Client: What surface of the target does this binder cover?

Consultant: A mostly helical patch on a bacterial carrier domain-containing protein, along with an adjoining loop. Hydrophobic side chains lie there among charged and polar ones. The structures and binding effects we discuss are predicted by a model, and none is an experimental measurement.

Client: The binder is an antibody Fv, with each chain numbered sequentially.

The target sequence is: MNKHLVSVLADVFGVRGDQIAIDLTKENLGSWDSLKQMDLVVSLEREFNILLDIQDIVKMNSVKNIIEVLNGKGVELGV

The starting binder is: VH: QVQLVQSGAEVKKPGASVKVSCKASGYNFTLFDINWMRQAPGQGLEWMGWILIPLDFRKYADKFQGRVTFTLDTSISTAYMELSRLRSDDTAVYYCARIVYGPEFKDYWGQGTLVTVSS VL: DVVMTQSPLSLPVTLGQPASISCRSSQSLLPSRAKITFHWYLQKPGQSPQLLIYKVSNRASGVPDRFSGSGSGTDFTLKISRVEAEDVGVYYCMQYSRFFTTFGQGTKLEIK

Computed backbone of the complex, before any changes:
């Protein structure tokens, strides 16, 4: 998983980088509340120089979906 | 088509509260935001705050913090703005608006609600 | 708290002549990390405000090409190459972010 993305997510959610896995979701991570969601949005927009619309924000309820949203914005996350 | 329809004009005494409604139609209310603005007679637009409905996230402008509350009734696609401890300088037209932040910025504004605060 | 300062506040213009409106934002009051976008609105007499220019320089749907926006950093400009009677109203600059929105004071454009 992209090192930059892992670092951003770990900082926003207040967890270790090794806890950031593709199956991490809002449901299985109790610290992922609405304030953290807005922190996530701001952090991703600044870090990747993108603009997220409301549909993007709503979709980002898992690491898998975050990756999909970033890909849809043309962000290169590496292989 | 997207439409925001606000409640009718109100006359209030200083110290009272007012609750303005904003009913949305033509789209899925639960997937967007609602912003609240006001405009005193002969004056400019002033942002009061917003609610991002999908997240139930509210932000109030500092000037109104502690006097304004945003609430929702999603069953009837309606947003509410309540302003308490009214003063005469709260006399204004109050607007709700849906603002979409994305590649093409589009917004929709209610028709406005005149609130008059007089002794 | 972000302050948006417009100049002039009153703009009488002869039909067919150019008009220019300036807007300056206070960057020292911006929340760190938040992305901020800049827009222009027109409020025609008796109407709700309507989007004119979004993200500095993009005309909203149906806006004539005589309107143009420019600027960067803290300084932004709206230009009308040839003022027409339908352009009468109050022009607002607006700064938008995830945490707050700020309007300028408005510039009332009138035909003299």
């Amino acid at each position: 998983m992209n090192k930059h993305l892992v670092s951003v997510l770990a900082d926003v959610f207040g967890v270790r980088g090794d806890q950031i896995a593709i199956d991490l979701t809002k449901e299985n991570l109790g610290s992922w509340d609405s304030l953290k969601q807005m922190d996530l949005v701001v952090s991703l927009e600044r870090e990747f120089n993108i603009l997220l619309d409301i549909q993007d924000i709503v979709k980002m309820n898992s690491v898998k979906n975050i990756i999909e949203v970033l890909n849809g914005k043309g962000v290169e996350l590496g292989v | 088509q997207v439409q925001l329809v606000q409640s009718g004009a109100e006359v209030k005494k200083p110290g009272a509260s007012v609750k303005v409604s904003c009913k949305a139609s033509g789209y899925n209310f639960t997937l967007f935001d609602i912003n609240w603005m006001r405009q005193a007679p002969g004056q400019g637009l002033e942002w009061m705050g917003w609610i991002l409905i999908p997240l139930d996230f509210r932000k109030y402008a500092d000037k109104f913090q502690g006097r304004v509350t945003f609430t929702l009734d999603t069953s009837i696609s309606t947003a509410y703005m309540e302003l308490s401890r009214l003063r005469s300088d709260d006399t204004a037209v109050y607007y709700c608006a849906r603002i979409v932040y994305g590649p093409e910025f589009k917004d929709y504004w209610g028709q406005g609600t005149l609130v008059t605060v007089s002794s | 708290d972000v302050v948006m300062t417009q100049s002039p506040l009153s703009l009488p213009v002869t039909l067919g002549q150019p008009a220019s409106i300036s807007c300056r934002s206070s960057q020292s009051l911006l929340p760190s990390r938040a992305k901020i976008t800049f827009h222009w609105y027109l409020q025609k007499p008796g109407q709700s405000p309507q989007l004119l220019i979004y993200k500095v320089s993009n005309r909203a749907s149906g806006v004539p090409d005589r309107f143009s926006g420019s600027g960067s950093g803290t300084d932004f400009t709206l230009k009308i190459s040839r003022v027409e009677a339908e352009d009468v109203g109050v022009y607002y600059c607006m700064q938008y972010s995830r945490f707050f929105t700020t309007f300028g004071q408005g510039t009332k454009l009138e035909i003299k």

What happens with phenylalanine in place of heavy-chain Leu55, together with tyrosine in place of heavy-chain Phe57?

Consultant: Leu55 rests against target Gln37 and Met38, and Phe57 against target Leu35 and Met38. The pair comes out behind in the prediction, so the start remains the baseline, meaning the best design so far. No reliable bound arrangement emerges. Added bulk may be responsible, but neither replacement can be singled out.

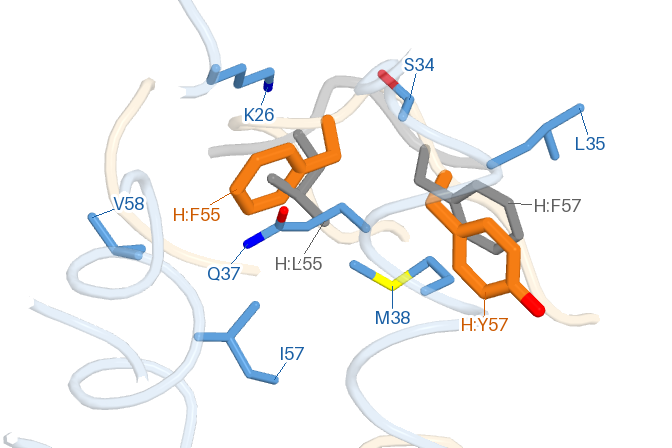
Phenylalanine and tyrosine in place of heavy-chain Leu55 and Phe57 near target Leu35, Gln37 and Met38, with old side chains gray, new ones orange and target residues blue. The close-ups each come from a single predicted structure, whose polar contacts are dashed; the discussion ignores those that don't recur across predictions.

Client: What about valine in place of light-chain Ala34?

Consultant: Ala34 only grazes target Val42. Predicted binding is about the same, and the baseline stays. Valine also just brushes Val42, apparently burying little extra surface.

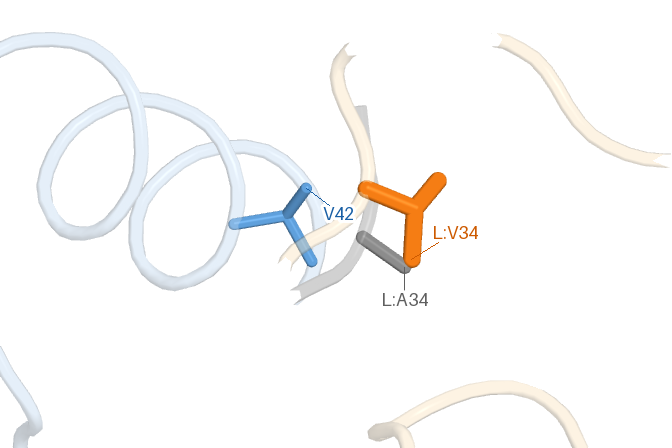
Valine in place of light-chain Ala34, beside target Val42.

Client: And leucine in place of light-chain Thr37?

Consultant: Thr37 scarcely reaches target Leu51. The prediction is essentially level, so threonine stays. Leucine settles against Leu51 and the heavy chain gains contacts, but light-chain Lys35 leaves Leu51 and light-chain Arg33 stops packing against target Arg46. Gains and losses may cancel.

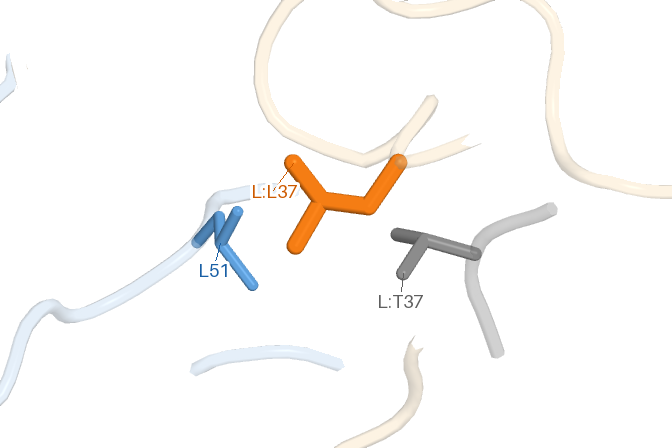
Leucine in place of light-chain Thr37, beside target Leu51.

Client: How does aspartate in place of light-chain Pro31 fare?

Consultant: Pro31 has no consistent contact with the target. The replacement is computed to be favorable and joins the baseline. Aspartate lightly touches target Arg46, while light-chain Arg33 no longer lies against that residue. A negative charge plausibly suits a spot where positive charges sit close together.

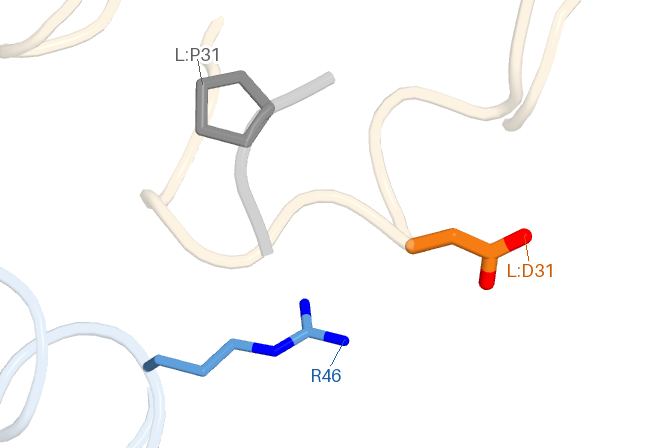
Aspartate in place of light-chain Pro31 near target Arg46, with the old binder superimposed on the new pose.

Client: What about lysine in place of light-chain Arg33, plus leucine in place of light-chain Phe99?

Consultant: In this baseline, Arg33 forms a salt bridge with target Asp39, and both old residues lean on target Val42. Predicted binding is stronger, and both replacements carry forward. Leu99 keeps the Val42 contact, while Lys33 loses the bridge and only skims target Val42 and Arg46. Heavy-chain contacts also shift, with Leu52 reaching target Ile57. The fit around Val42 may improve, though this trial cannot divide the credit.

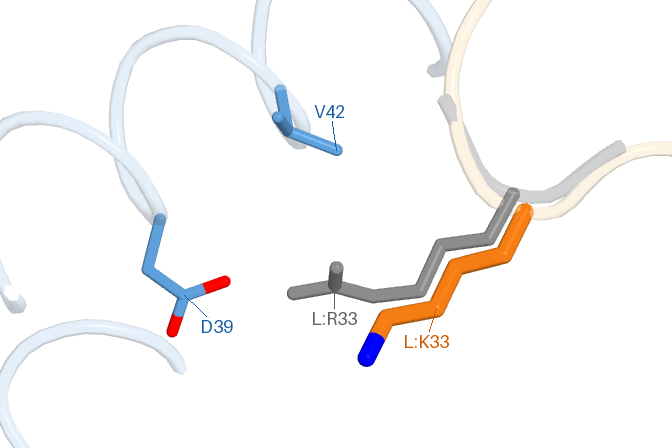
Lysine in place of light-chain Arg33, with target Asp39 and Val42.

Client: And glycine in place of light-chain Lys35?

Consultant: Lys35 lies along target Glu45, Ile50 and Leu51 and hydrogen-bonds to target Asn49. This variant falls far behind in the prediction and is dropped. Glycine retains just a faint touch on Glu45, so losing the long side chain's packing and hydrogen bond is the likely cost.

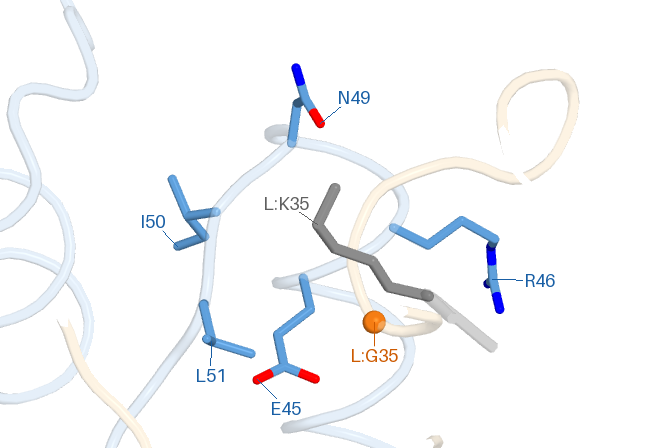
Glycine in place of light-chain Lys35, with target Glu45, Asn49, Ile50 and Leu51.

Client: What does serine in place of heavy-chain Phe32 do?

Consultant: Phe32 presses against target Ile54. Predicted binding is much stronger, making this the new baseline. Serine hardly meets Ile54, heavy-chain Tyr101 gains packing against target Leu51, and heavy-chain Leu52 loses target Ile57. The ring may have hindered seating, but the contacts alone do not explain so large a gain.

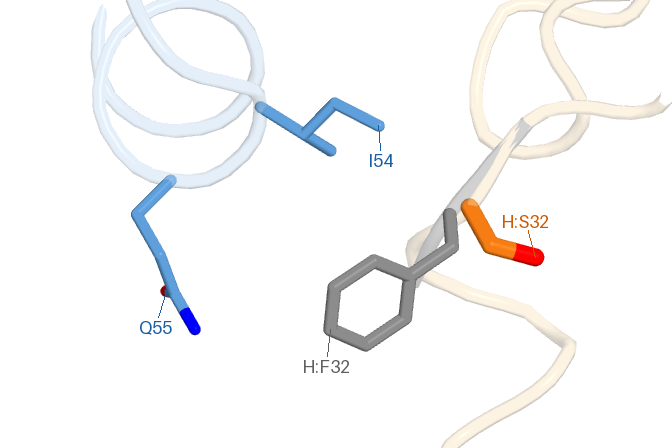
Serine in place of heavy-chain Phe32, with target Ile54 and Gln55.

Client: How about valine in place of light-chain Ala34 on this baseline?

Consultant: Alanine still makes marginal contact with target Val42. The prediction hardly moves, so alanine remains. Valine now sits against Val42, but light-chain Lys35 loses target Ile50, perhaps offsetting that.

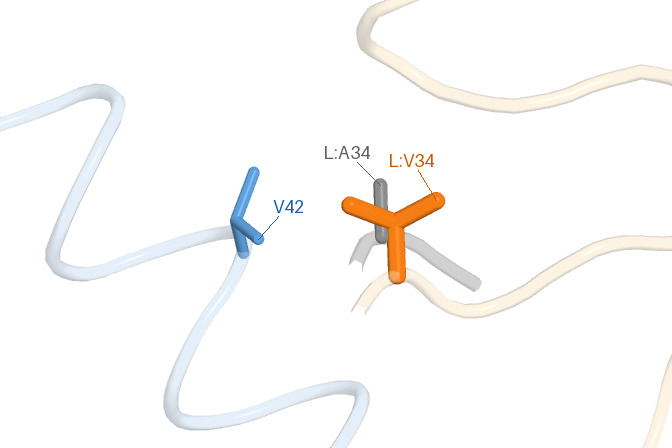
Valine in place of light-chain Ala34, next to target Val42.

Client: And lysine in place of heavy-chain Leu52?

Consultant: This leucine nestles against target Ile54. The replacement is computed to be strongly unfavorable and is set aside. The variant has no dependable pose, probably because a charged group is costly to bury against a hydrophobic surface.

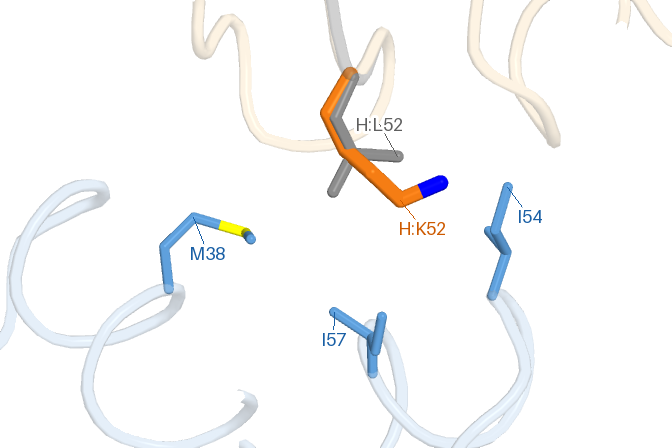
Lysine in place of heavy-chain Leu52, overlaid on the earlier design's pose near target Met38, Ile54 and Ile57.

Client: What about glutamine in place of light-chain Ser32?

Consultant: That serine just brushes target Arg46. Predicted binding is practically unchanged, and the baseline holds. Glutamine touches Arg46 just as lightly, so its extra reach seems unused.

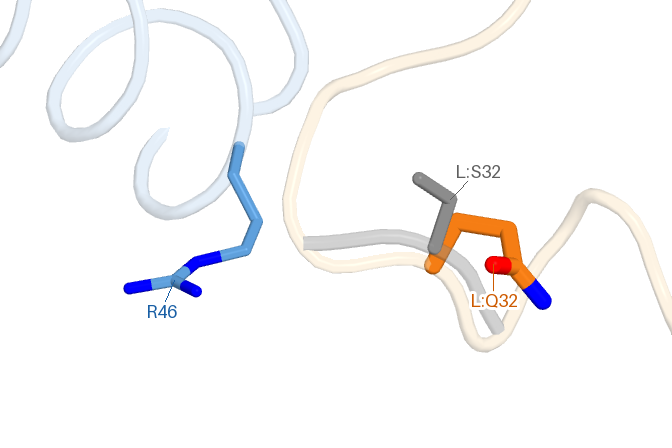
Glutamine in place of light-chain Ser32, beside target Arg46.

Client: What does glycine in place of light-chain Lys35 do on the current baseline?

Consultant: Lys35 still spans target Glu45, Ile50 and Leu51, with its hydrogen bond to Asn49. Predicted binding is weaker, so lysine is kept. Glycine only grazes Glu45 and Leu51, and light-chain Arg98 loses target Val42. Again, the side chain appears to hold the target's loop.

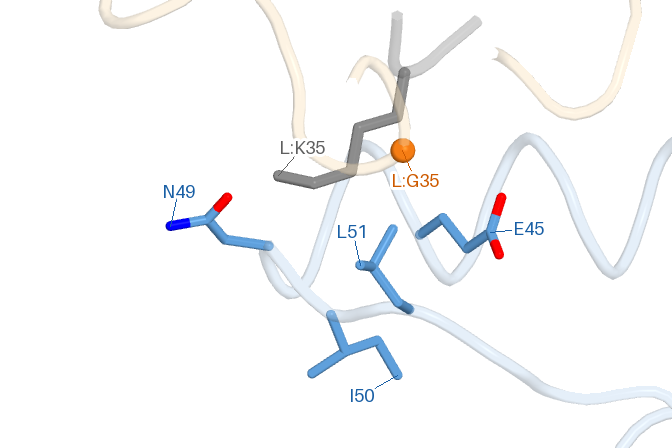
Glycine in place of light-chain Lys35, near target Glu45, Asn49, Ile50 and Leu51.

Client: And tryptophan in place of heavy-chain Leu55?

Consultant: Leu55 now fits against target Gln37, Met38 and Ile57. Tryptophan comes out far behind in the prediction and is not retained. It reaches target Lys26 and Ser34 but gives up Met38, while light-chain Arg98 loses target Val41 and Val42. A large ring probably displaces the binder, which would also fit the earlier trial with phenylalanine here.

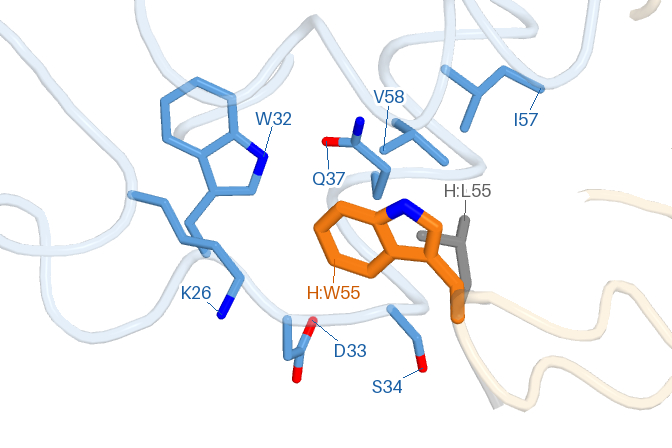
Tryptophan in place of heavy-chain Leu55, with target Lys26, Ser34, Gln37 and Ile57.

Client: How does isoleucine in place of heavy-chain Phe57 fare?

Consultant: Phe57 covers target Leu35 and Met38. The change is computed to be unfavorable, so phenylalanine stays. Isoleucine keeps Met38 but trades Leu35 for target Ser34. Light-chain Arg98 also loses target Val41, Val42 and its salt bridge with target Glu45. The flat ring may help position the wider interface.

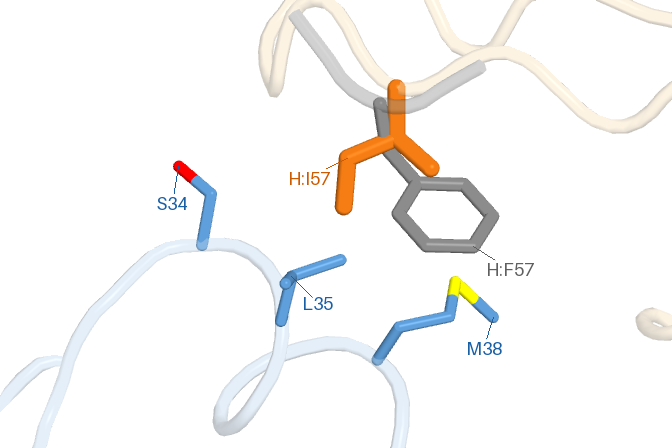
Isoleucine in place of heavy-chain Phe57, with target Ser34, Leu35 and Met38.

Client: What about arginine in place of light-chain Lys33, restoring the starting residue?

Consultant: Lys33 lightly touches target Val42 and Arg46. The two versions come out about even in the prediction, and lysine remains. Arginine recovers the salt bridge to target Asp39 and the packing against Val42, to no evident benefit. That suggests light-chain Leu99 accounts for the earlier paired gain, although the baseline has since changed.

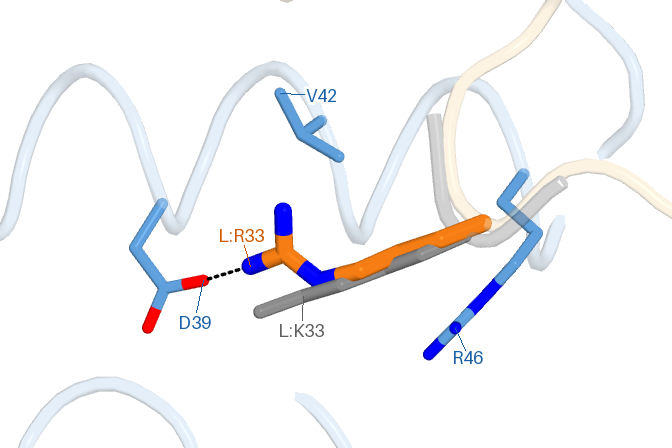
Arginine in place of light-chain Lys33, with target Asp39, Val42 and Arg46.

Client: And glutamine in place of heavy-chain Leu31?

Consultant: Leu31 skims target Ile54 and Val58. The replacement is computed to be neutral and is not adopted. Glutamine skims the same residues, suggesting a peripheral position, and a backbone hydrogen bond appears between light-chain Leu30 and target Arg46.

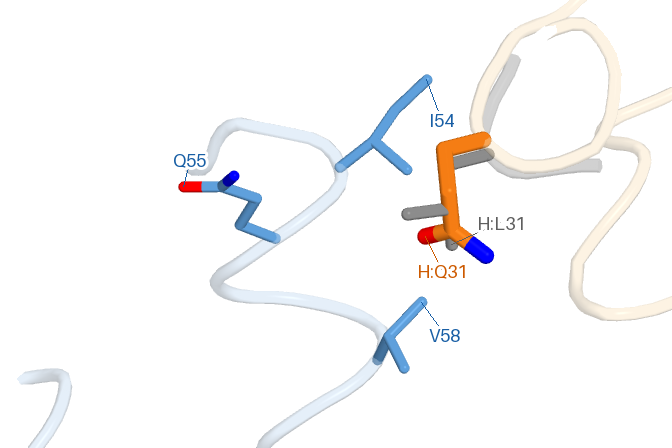
Glutamine in place of heavy-chain Leu31, with target Ile54, Gln55 and Val58.

Client: What happens with alanine in place of light-chain Ser32?

Consultant: Serine has only its slight contact with target Arg46. Predicted binding stays much the same, as does the baseline. Alanine hydrogen-bonds to Arg46 through its backbone, so the serine hydroxyl seems dispensable.

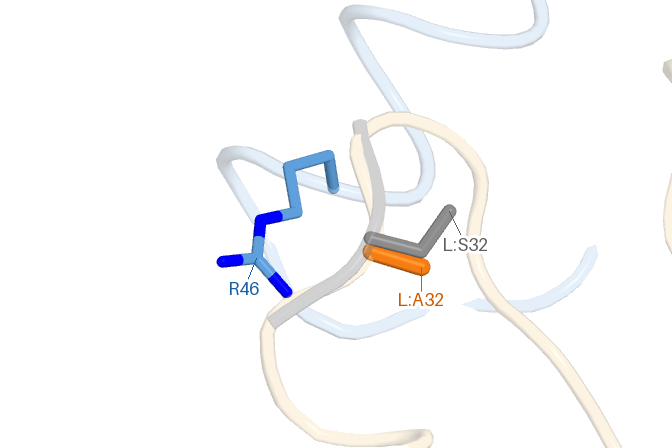
Alanine in place of light-chain Ser32, beside target Arg46.

Client: And tryptophan in place of light-chain Ser32?

Consultant: Serine, again, hardly reaches target Arg46. The prediction shows no real difference, and serine is kept. Tryptophan also makes a backbone hydrogen bond to Arg46. With small, polar and bulky residues faring alike, this side chain probably points away from the interface.

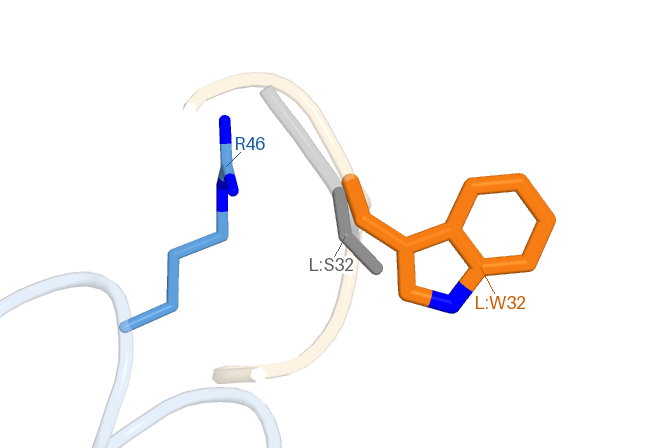
Tryptophan in place of light-chain Ser32, beside target Arg46.

Client: Which design is best overall?

Consultant: The one carrying serine in place of heavy-chain Phe32 and, in the light chain, aspartate in place of Pro31, lysine in place of Arg33 and leucine in place of Phe99. It comes out far ahead of the start in the prediction, with moderate confidence in the modelled interface.

Its sequence is: VH: QVQLVQSGAEVKKPGASVKVSCKASGYNFTLSDINWMRQAPGQGLEWMGWILIPLDFRKYADKFQGRVTFTLDTSISTAYMELSRLRSDDTAVYYCARIVYGPEFKDYWGQGTLVTVSS VL: DVVMTQSPLSLPVTLGQPASISCRSSQSLLDSKAKITFHWYLQKPGQSPQLLIYKVSNRASGVPDRFSGSGSGTDFTLKISRVEAEDVGVYYCMQYSRLFTTFGQGTKLEIK

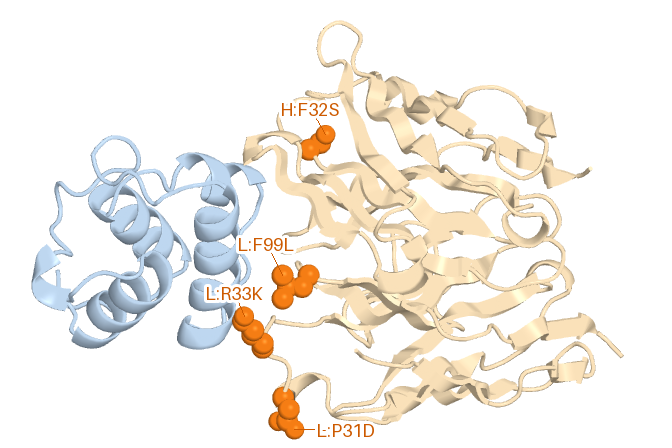
The whole final complex, with the target pale blue, the binder pale orange and side chains that differ from the start as orange spheres.

Client: So what does this target want from a binder?

Consultant: The predictions favor closely fitted hydrophobic side chains over its helices. In the heavy chain, that means Leu52 against target Ile54, Leu55 against target Gln37, Met38 and Ile57, and Phe57 over target Leu35 and Met38. Heavy-chain Trp50, Pro54 and Tyr101 meet target Met38, Val58 and Leu51 respectively, though no trial varies them.

In the light chain, they favor long, positively charged Lys35 along target Glu45 and the neighboring loop. Light-chain Arg98, also unvaried, bridges to Glu45 and hydrogen-bonds to the backbone of target Leu52. Aspartate suits light-chain position 31 near target Arg46, leucine probably suits light-chain position 99, and small serine is preferred at heavy-chain position 32.

The predictions argue against lysine at heavy-chain position 52, a large ring at 55, isoleucine at 57, and stripping the side chain from light-chain Lys35. They are indifferent to the single replacements tried at light-chain positions 32, 33, 34 and 37 and heavy-chain position 31, where even added contacts leave predicted binding about the same.